The target is a bacterial DUF4258 domain-containing protein.

Its sequence: MKLPKNREKISWTKHSKRKMRQYQLSEKRVLRILRHPDRTEEGIAPGTTASMEITGTKKHPTEAWVMYLLLKKPKGIKIISAWRYPGRTPAGERPIIPEDTLEELEKLMKLDII

Our starting antibody Fv, with each chain numbered sequentially: VH: QVQLQESGPGLVKPSETLSLTCTVSGFTDPRRTFHWVRQAPGKGLEWLGVIYGNRFRYYNTPFTSRLTISVDTSKNQFSLKLSSVTAADTAVYYCAREKGYYFDHWGQGTLVTVSS VL: EIVLTQSPDFQSVTPKEKVTITCRASQSVGNLLHWYQQKPDQSPKLLIKHASTLHSGIPSRFSGSGSGTDFTLTINSLEAEDAATYYCQQGSDYPFTFGQGTKLEIK

This is the structural model for those sequences.
Amino acid sequence: MKLPKNREKISWTKHSKRKMRQYQLSEKRVLRILRHPDRTEEGIAPGTTASMEITGTKKHPTEAWVMYLLLKKPKGIKIISAWRYPGRTPAGERPIIPEDTLEELEKLMKLDII
Amino acid sequence: QVQLQESGPGLVKPSETLSLTCTVSGFTDPRRTFHWVRQAPGKGLEWLGVIYGNRFRYYNTPFTSRLTISVDTSKNQFSLKLSSVTAADTAVYYCAREKGYYFDHWGQGTLVTVSS
Amino acid sequence: EIVLTQSPDFQSVTPKEKVTITCRASQSVGNLLHWYQQKPDQSPKLLIKHASTLHSGIPSRFSGSGSGTDFTLTINSLEAEDAATYYCQQGSDYPFTFGQGTKLEIK
Repeated sequence: MKLPKNREKISWTKHSKRKMRQYQLSEKRVLRILRHPDRTEEGIAPGTTASMEITGTKKHPTEAWVMYLLLKKPKGIKIISAWRYPGRTPAGERPIIPEDTLEELEKLMKLDII
Repeated sequence: QVQLQESGPGLVKPSETLSLTCTVSGFTDPRRTFHWVRQAPGKGLEWLGVIYGNRFRYYNTPFTSRLTISVDTSKNQFSLKLSSVTAADTAVYYCAREKGYYFDHWGQGTLVTVSS
Repeated sequence: EIVLTQSPDFQSVTPKEKVTITCRASQSVGNLLHWYQQKPDQSPKLLIKHASTLHSGIPSRFSGSGSGTDFTLTINSLEAEDAATYYCQQGSDYPFTFGQGTKLEIK
């Protein structure tokens, strides 16, 4: 499990801010998901990590996901995207990633950022 | 239930482009993650690449300059193009559906022979 | 790239015996190690997913164990129909990779 440090730089892409507005995910909520994820998936695309918090109710559980890069020079976290999923992703299965986030990942691959 | 079927020419000349199509039926899973894997005669399995969510592509290192995976969602098809082929590209080519980082459905395979 | 090394390469086995095949990864793959059976002229067939979970429809004589770098496929009373080549595959990191295969033959 990865735990962001209080002193680490957090950066937010334009894409992540747009997705956060779309899904009503505050910066505080996103940072809580990073610190205390219910689940973390690495390697969805090279160098990326996605962390999830279970949301909703016991009868109708949902998920909130945050996708990010861990930077080394300088040390920090870059938030690439965030979204909500209106169900549960079974253990061991890949999350469903929004189409516009997949577009962003493709751009990052072409730019060698990931 | 999910079915995958490879199709394409069984014979390709050296230096030309190998072109295959995988037709998917019975698929309702929105994850839409599909791979190409090949097997040279008498040899083991070799992973070629993936298309994830009809958009994100990753290719095995030896193939990054020659391989293209694409999708036609209107036909429920994804395809493979491998340029500049040689006899070393002779193999059975499989398409496979991924679920949870493993392949739970495979096509029957199609043999492609590269010969003059 | 994560290299998977299977052992043994070949094994000739009498029916009803216990068979053990190992797969060793060059770096940790967590539990993202999967096992396939391939009979001659057929596609691979998933047996075990996530190191130890039996795939739907697979006989219970097949089992898997391990995590990290060392994994084992066990057939607990070999049947004649189990003559095949067995492959491990990791899904932890791109590129996905397969072991070199283990061929089982019936004596």

Nothing here has been measured at the bench; the structures and all changes in binding are a model's predictions.

## Heavy G53L and R57Q, light Y94V

We begin with heavy G53L, heavy R57Q and light Y94V, and the variant is a poorer predicted binder than the starting design. That design stays as the template, our best so far. In it, heavy R57 forms a salt bridge with target E106, light Y94 hydrogen-bonds to target R94, and heavy G53 grazes target L102. The variant cannot be placed reliably, so we can only suspect the loss of those polar contacts.

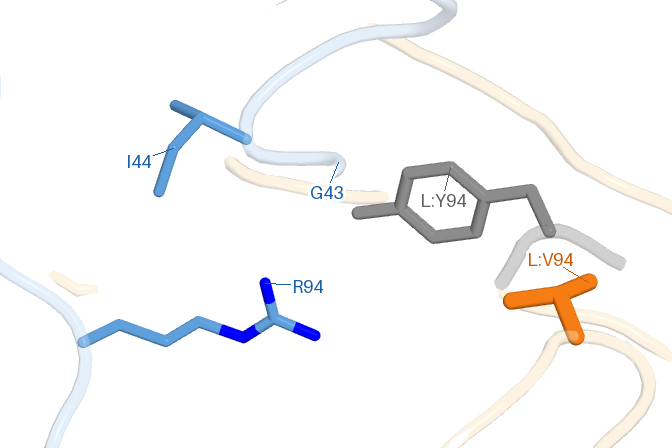
Light Y94V beside target G43, I44 and R94, with the old side chain gray, the new one orange and target residues blue. Throughout, dashed lines are the polar contacts of just the one model drawn; some don't hold up in repeat predictions, and the text doesn't count them.

## Heavy R31L, Y52D and G100A

Combining heavy R31L, Y52D and G100A gives a far poorer predicted binder. In the template, heavy R31 pairs with target E93, heavy Y52 lies against target R94, I97 and L102, and heavy G100 skims the target loop. No dependable pose emerges. Putting a carboxylate beside hydrophobic side chains looks costly, but we cannot separate the three mutations.

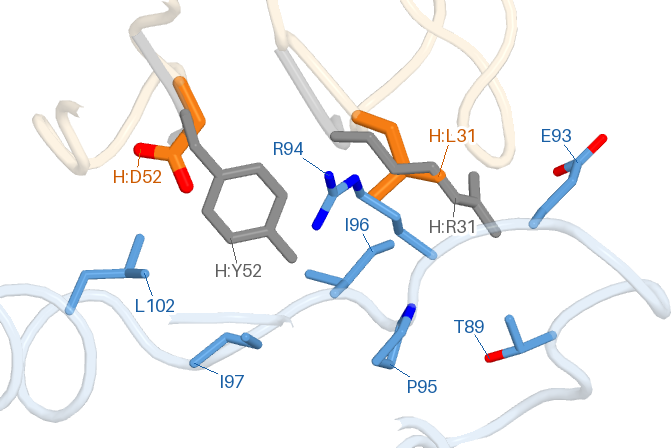
Heavy Y52D and R31L, laid onto the template's pose, near target E93, R94, I96, I97 and L102.

## Heavy R57N

With heavy R57N alone, we have a far poorer predicted binder. Arginine reaches from CDR-H2 to target E106, whereas asparagine is short and neutral, and the complex no longer settles into a credible arrangement. The inference is that this template depends on the arginine's reach or charge.

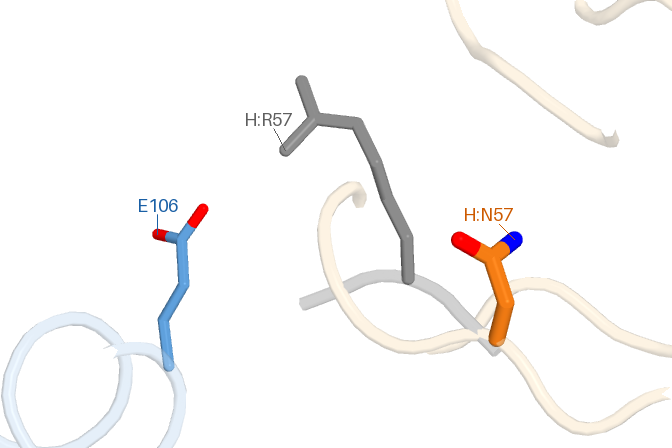
Heavy R57N and target E106.

## Heavy E98Q

Heavy E98Q also makes a much poorer predicted binder. This CDR-H3 glutamate rests against target R94 and forms a salt bridge with it. Glutamine keeps nearly the same shape, so the missing charge is the likely cause, although we have no trustworthy pose to inspect.

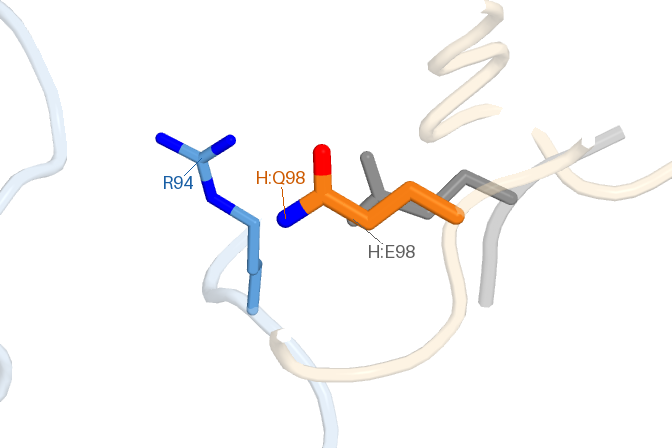
Heavy E98Q next to target R94.

## Heavy K99Y

Move one residue along to heavy K99Y, and the result is a far poorer predicted binder. The lysine lies along target E93 and pairs with its carboxylate. Tyrosine cannot supply that positive charge, which may be why the variant finds no convincing placement.

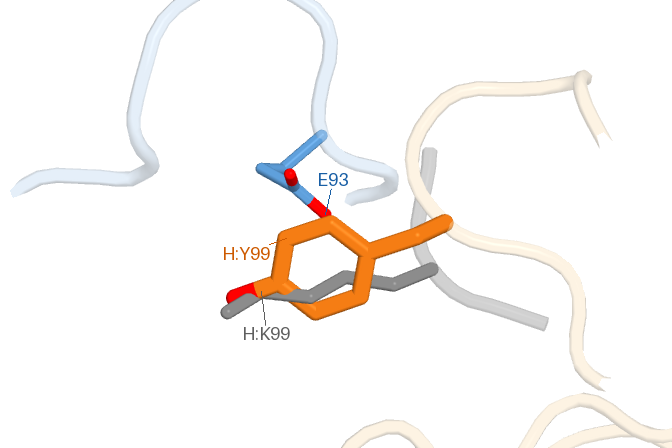
Heavy K99Y next to target E93.

## Heavy R31A, G53A and G100L

The variant carrying heavy R31A, G53A and G100L is a much poorer predicted binder. Alanine cannot reproduce heavy R31's salt bridge to target E93 or its hydrogen bond to the target R94 backbone. Both glycines sit close to the target, and replacing them could also alter their loops. With the pose uncertain, any of these might contribute.

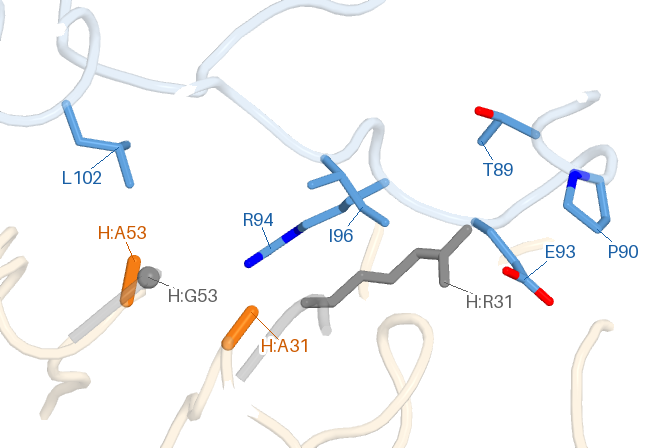
Heavy R31A and G53A among target E93, R94, I96 and L102.

## Heavy R55H

Heavy R55H yields a better predicted binder and becomes the template. The arginine, in CDR-H2, forms salt bridges with target E99, E103 and E106. Histidine exchanges them for a hydrogen bond to target E99 while staying against target L102 and E103. Meanwhile, heavy N54 gains packing and a backbone hydrogen bond with target E99, and heavy F56 meets target P46. Perhaps the smaller side chain lets the whole loop sit more snugly.

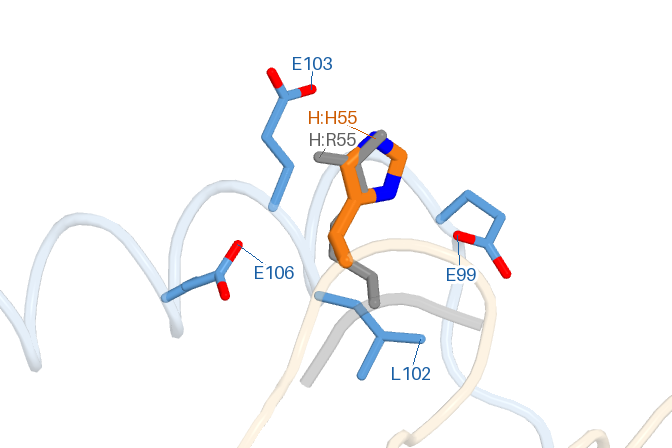
Heavy R55H with target E99, L102, E103 and E106.

## Heavy Y58L, light Y94W and F96Y

Now we add heavy Y58L, light Y94W and light F96Y, obtain a better predicted binder, and carry all three forward. Heavy L58 keeps the contact with target M109 but lets go of target P46. In CDR-L3, light W94 still covers that proline and hydrogen-bonds to the backbone of target I44. Notice that the hydrogen bond to target R94 passes from light position 94 to the new hydroxyl of light Y96. Heavy Y52 and F56 also shift some packing onto target I44. The credit belongs to the set.

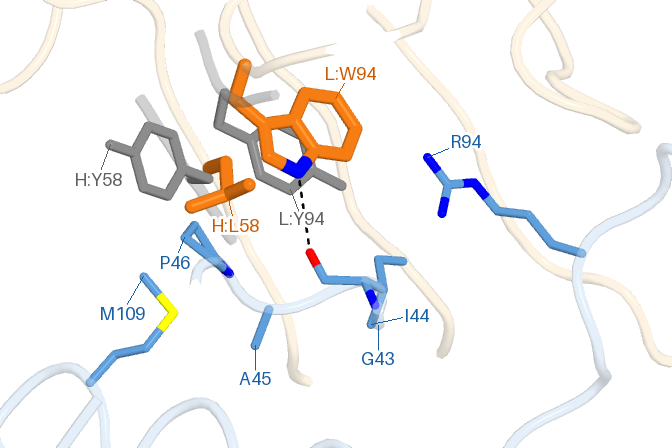
Light Y94W and heavy Y58L around target I44, P46, R94 and M109.

## Heavy P30Y

Heavy P30Y is about as good a predicted binder as the template, so we keep the proline. Either residue leans on target I96 from CDR-H1, and the larger ring finds no additional partner. This position seems to tolerate extra bulk without profiting from it.

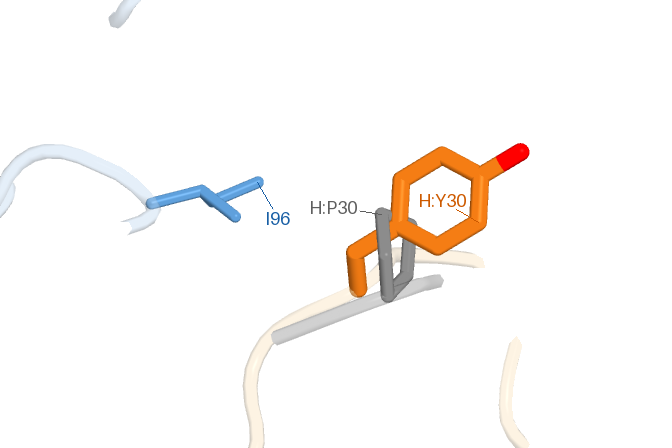
Heavy P30Y beside target I96.

## Heavy G53A

Taken by itself, heavy G53A produces a far poorer predicted binder. Glycine brushes target E99 and L102, and alanine brushes only the leucine. Elsewhere, the hydrogen bonds from heavy N54 to target E99 and from heavy R31 to the target R94 backbone disappear, and heavy Y52 leaves target I44. New contacts, including a salt bridge from heavy R32 to target E93, apparently fail to compensate. The methyl group may disturb the loop while offering little in return.

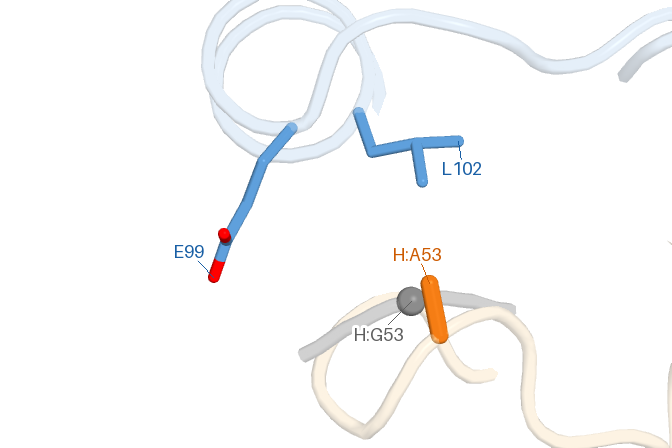
Heavy G53A near target E99 and L102.

## Heavy D29R

Reversing a charge with heavy D29R gives a poorer predicted binder. The aspartate has no lasting target contact, and the arginine gains a salt bridge to target E93. But heavy R31 loses its own bridge to that glutamate, along with its hydrogen bond to the target R94 backbone. The two arginines appear to compete for one partner.

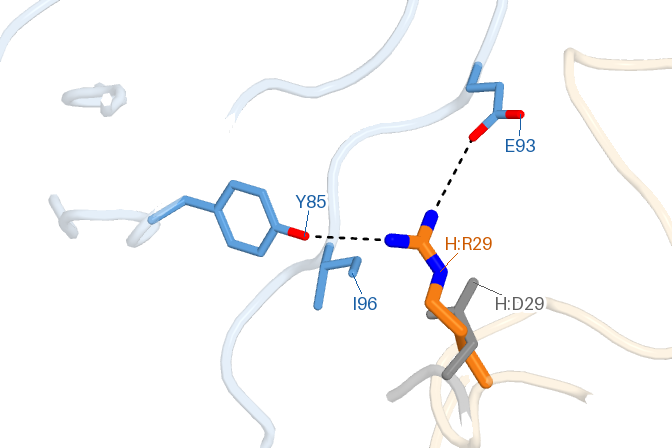
Heavy D29R with target Y85, E93 and I96.

## Heavy R31G, R57K and K99R

Heavy R31G, R57K and K99R together make a poorer predicted binder. Heavy G31 gives up the contacts with target E93 and R94, and neighboring heavy P30 slips off target I96. Heavy K57, though still positive, does not hold target E106. Heavy R99 preserves the lysine's interactions with target E93, so suspicion falls mainly on the other two mutations.

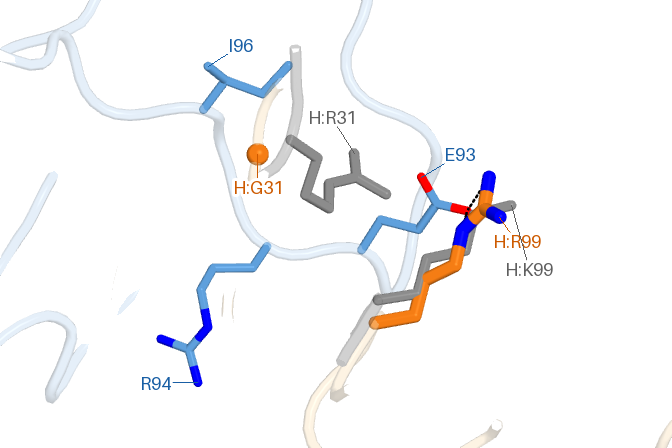
Heavy K99R and R31G beside target E93, R94 and I96.

## Heavy L58D

From heavy L58D we get a much poorer predicted binder. Aspartate still touches target M109, but a charged group is an awkward partner for methionine. Heavy Y52, heavy F56 and light W94 also lose their contacts with target I44, the first two returning to target R94 and P46. We can infer that the acid unsettles this hydrophobic patch.

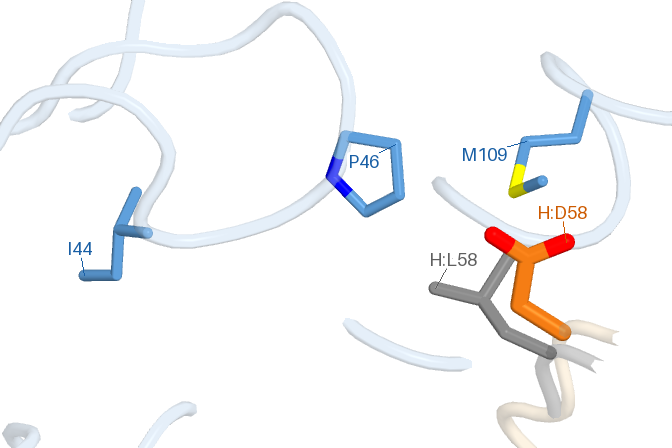
Heavy L58D among target I44, P46 and M109.

## Heavy Y101V

The heavy Y101V variant is a poorer predicted binder. Tyrosine does two jobs from CDR-H3, hydrogen-bonding to target E41 and lying against target R94. Valine has no hydroxyl and scarcely reaches the arginine. Heavy Y52 regains contact with target R94, but that seems too little to replace the ring.

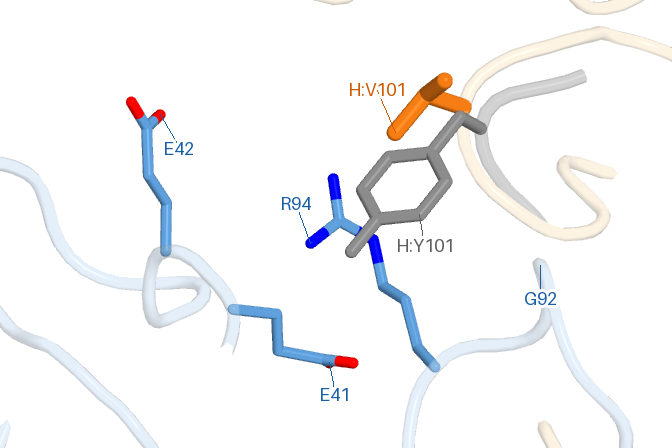
Heavy Y101V with target E41, E42, G92 and R94.

## Heavy R31K, L58R and E98Q

Put heavy R31K, L58R and E98Q together and we have a far poorer predicted binder. They shorten a partner of target E93, bring a charge to the position facing target M109, and neutralize the partner of target R94. The resulting pose is too uncertain to read. Heavy E98Q is very damaging alone and could suffice here, so we learn little about the other two.

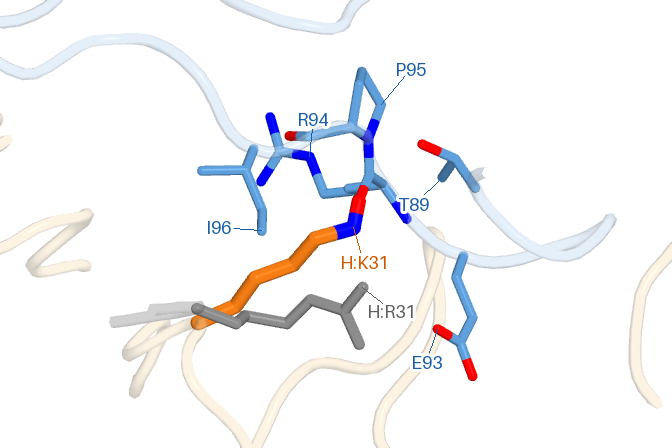
Heavy R31K near target T89, E93, R94, P95 and I96.

## Heavy N54K, K99R and F103L

Heavy N54K, K99R and F103L give us a better predicted binder, and all three enter the template. Heavy K54 retains the packing and backbone hydrogen bond with target E99, and heavy R99 retains the packing and salt bridge with target E93. Heavy position 103 has no persistent target contact before or after. What is new is a hydrogen bond from heavy Y101 to the target E42 backbone. Extra positive charge near the acidic helix may help, but the contacts do not tell us which mutation matters.

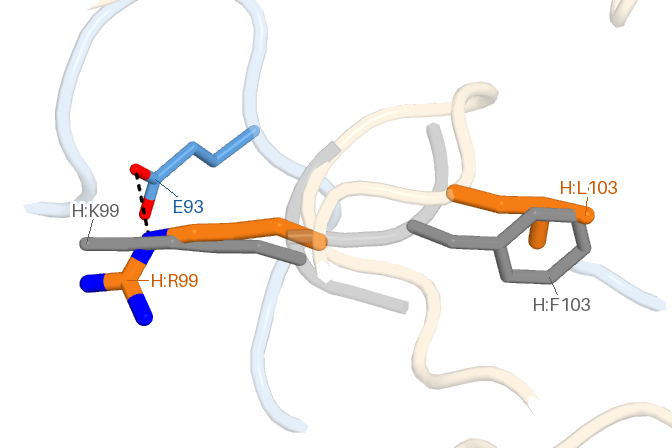
Heavy K99R and F103L, shown with target E93.

## Heavy G53R

With heavy G53R, the variant is a better predicted binder and takes over as the template. Where glycine only skims the target, arginine forms a salt bridge with target E99 and a hydrogen bond to the target I97 backbone. Recall the alanine here: losing glycine may carry a cost that these polar contacts repay, though the template has also changed since then. The gain comes even as heavy R57 loses its bridge to target E106 and heavy D29 approaches the like charge of target E93.

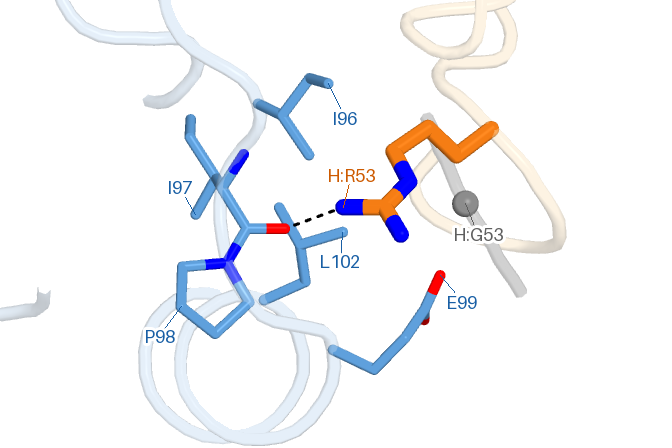
Heavy G53R alongside target I96, I97, P98, E99 and L102.

## Heavy L58F, G100Y and Y101E

Heavy L58F, G100Y and Y101E result in a far poorer predicted binder. In the template, heavy L58 contacts target P46 and M109, heavy G100 grazes target G92 and E93, and heavy Y101 hydrogen-bonds to target E41 and the backbone of target E42. A glutamate beside those acids would probably be repelled, and tyrosine in place of glycine might crowd the loop. Without a reliable pose, both ideas remain conjecture.

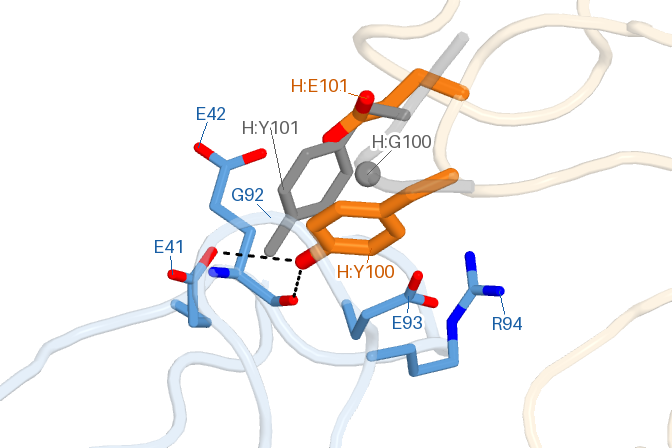
Heavy G100Y and Y101E with target E41, E42, G92, E93 and R94.

## What this target wants

The best design overall is the template that emerges from heavy G53R, a far better predicted binder than the start, with a confidently modelled interface. It carries heavy G53R, N54K, R55H, Y58L, K99R and F103L, plus light Y94W and F96Y.

Its sequence: VH: QVQLQESGPGLVKPSETLSLTCTVSGFTDPRRTFHWVRQAPGKGLEWLGVIYRKHFRLYNTPFTSRLTISVDTSKNQFSLKLSSVTAADTAVYYCARERGYYLDHWGQGTLVTVSS VL: EIVLTQSPDFQSVTPKEKVTITCRASQSVGNLLHWYQQKPDQSPKLLIKHASTLHSGIPSRFSGSGSGTDFTLTINSLEAEDAATYYCQQGSDWPYTFGQGTKLEIK

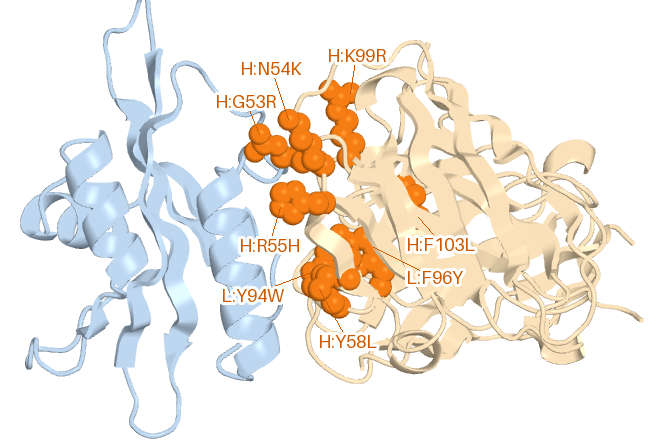
The whole final complex, with the target pale blue, the binder pale orange and side chains that differ from the start as orange spheres.

The predictions favor matched charges at the target loop containing E93 and R94: arginine at heavy 31, arginine or lysine at heavy 99, and glutamate at heavy 98. Tyrosines at heavy 101 and light 96 complete the setting for target R94, with the former also reaching target E41 and E42.

Across target I44, P46, I97, L102 and M109, they favor aromatic or hydrophobic side chains, here heavy Y52, F56 and L58 and light W94. Near target E99, they favor an arginine at heavy 53 that engages both the acid and nearby backbone. Histidine is preferred to arginine at heavy 55, and arginine is best kept at heavy 57, although neither holds a steady contact in the final model.

They argue against removing the charges at heavy 98 and 99, placing an acid in the hydrophobic patch, shrinking heavy Y101, putting alanine at heavy 53, or adding an arginine at heavy 29 that appears to displace heavy R31 from its partner.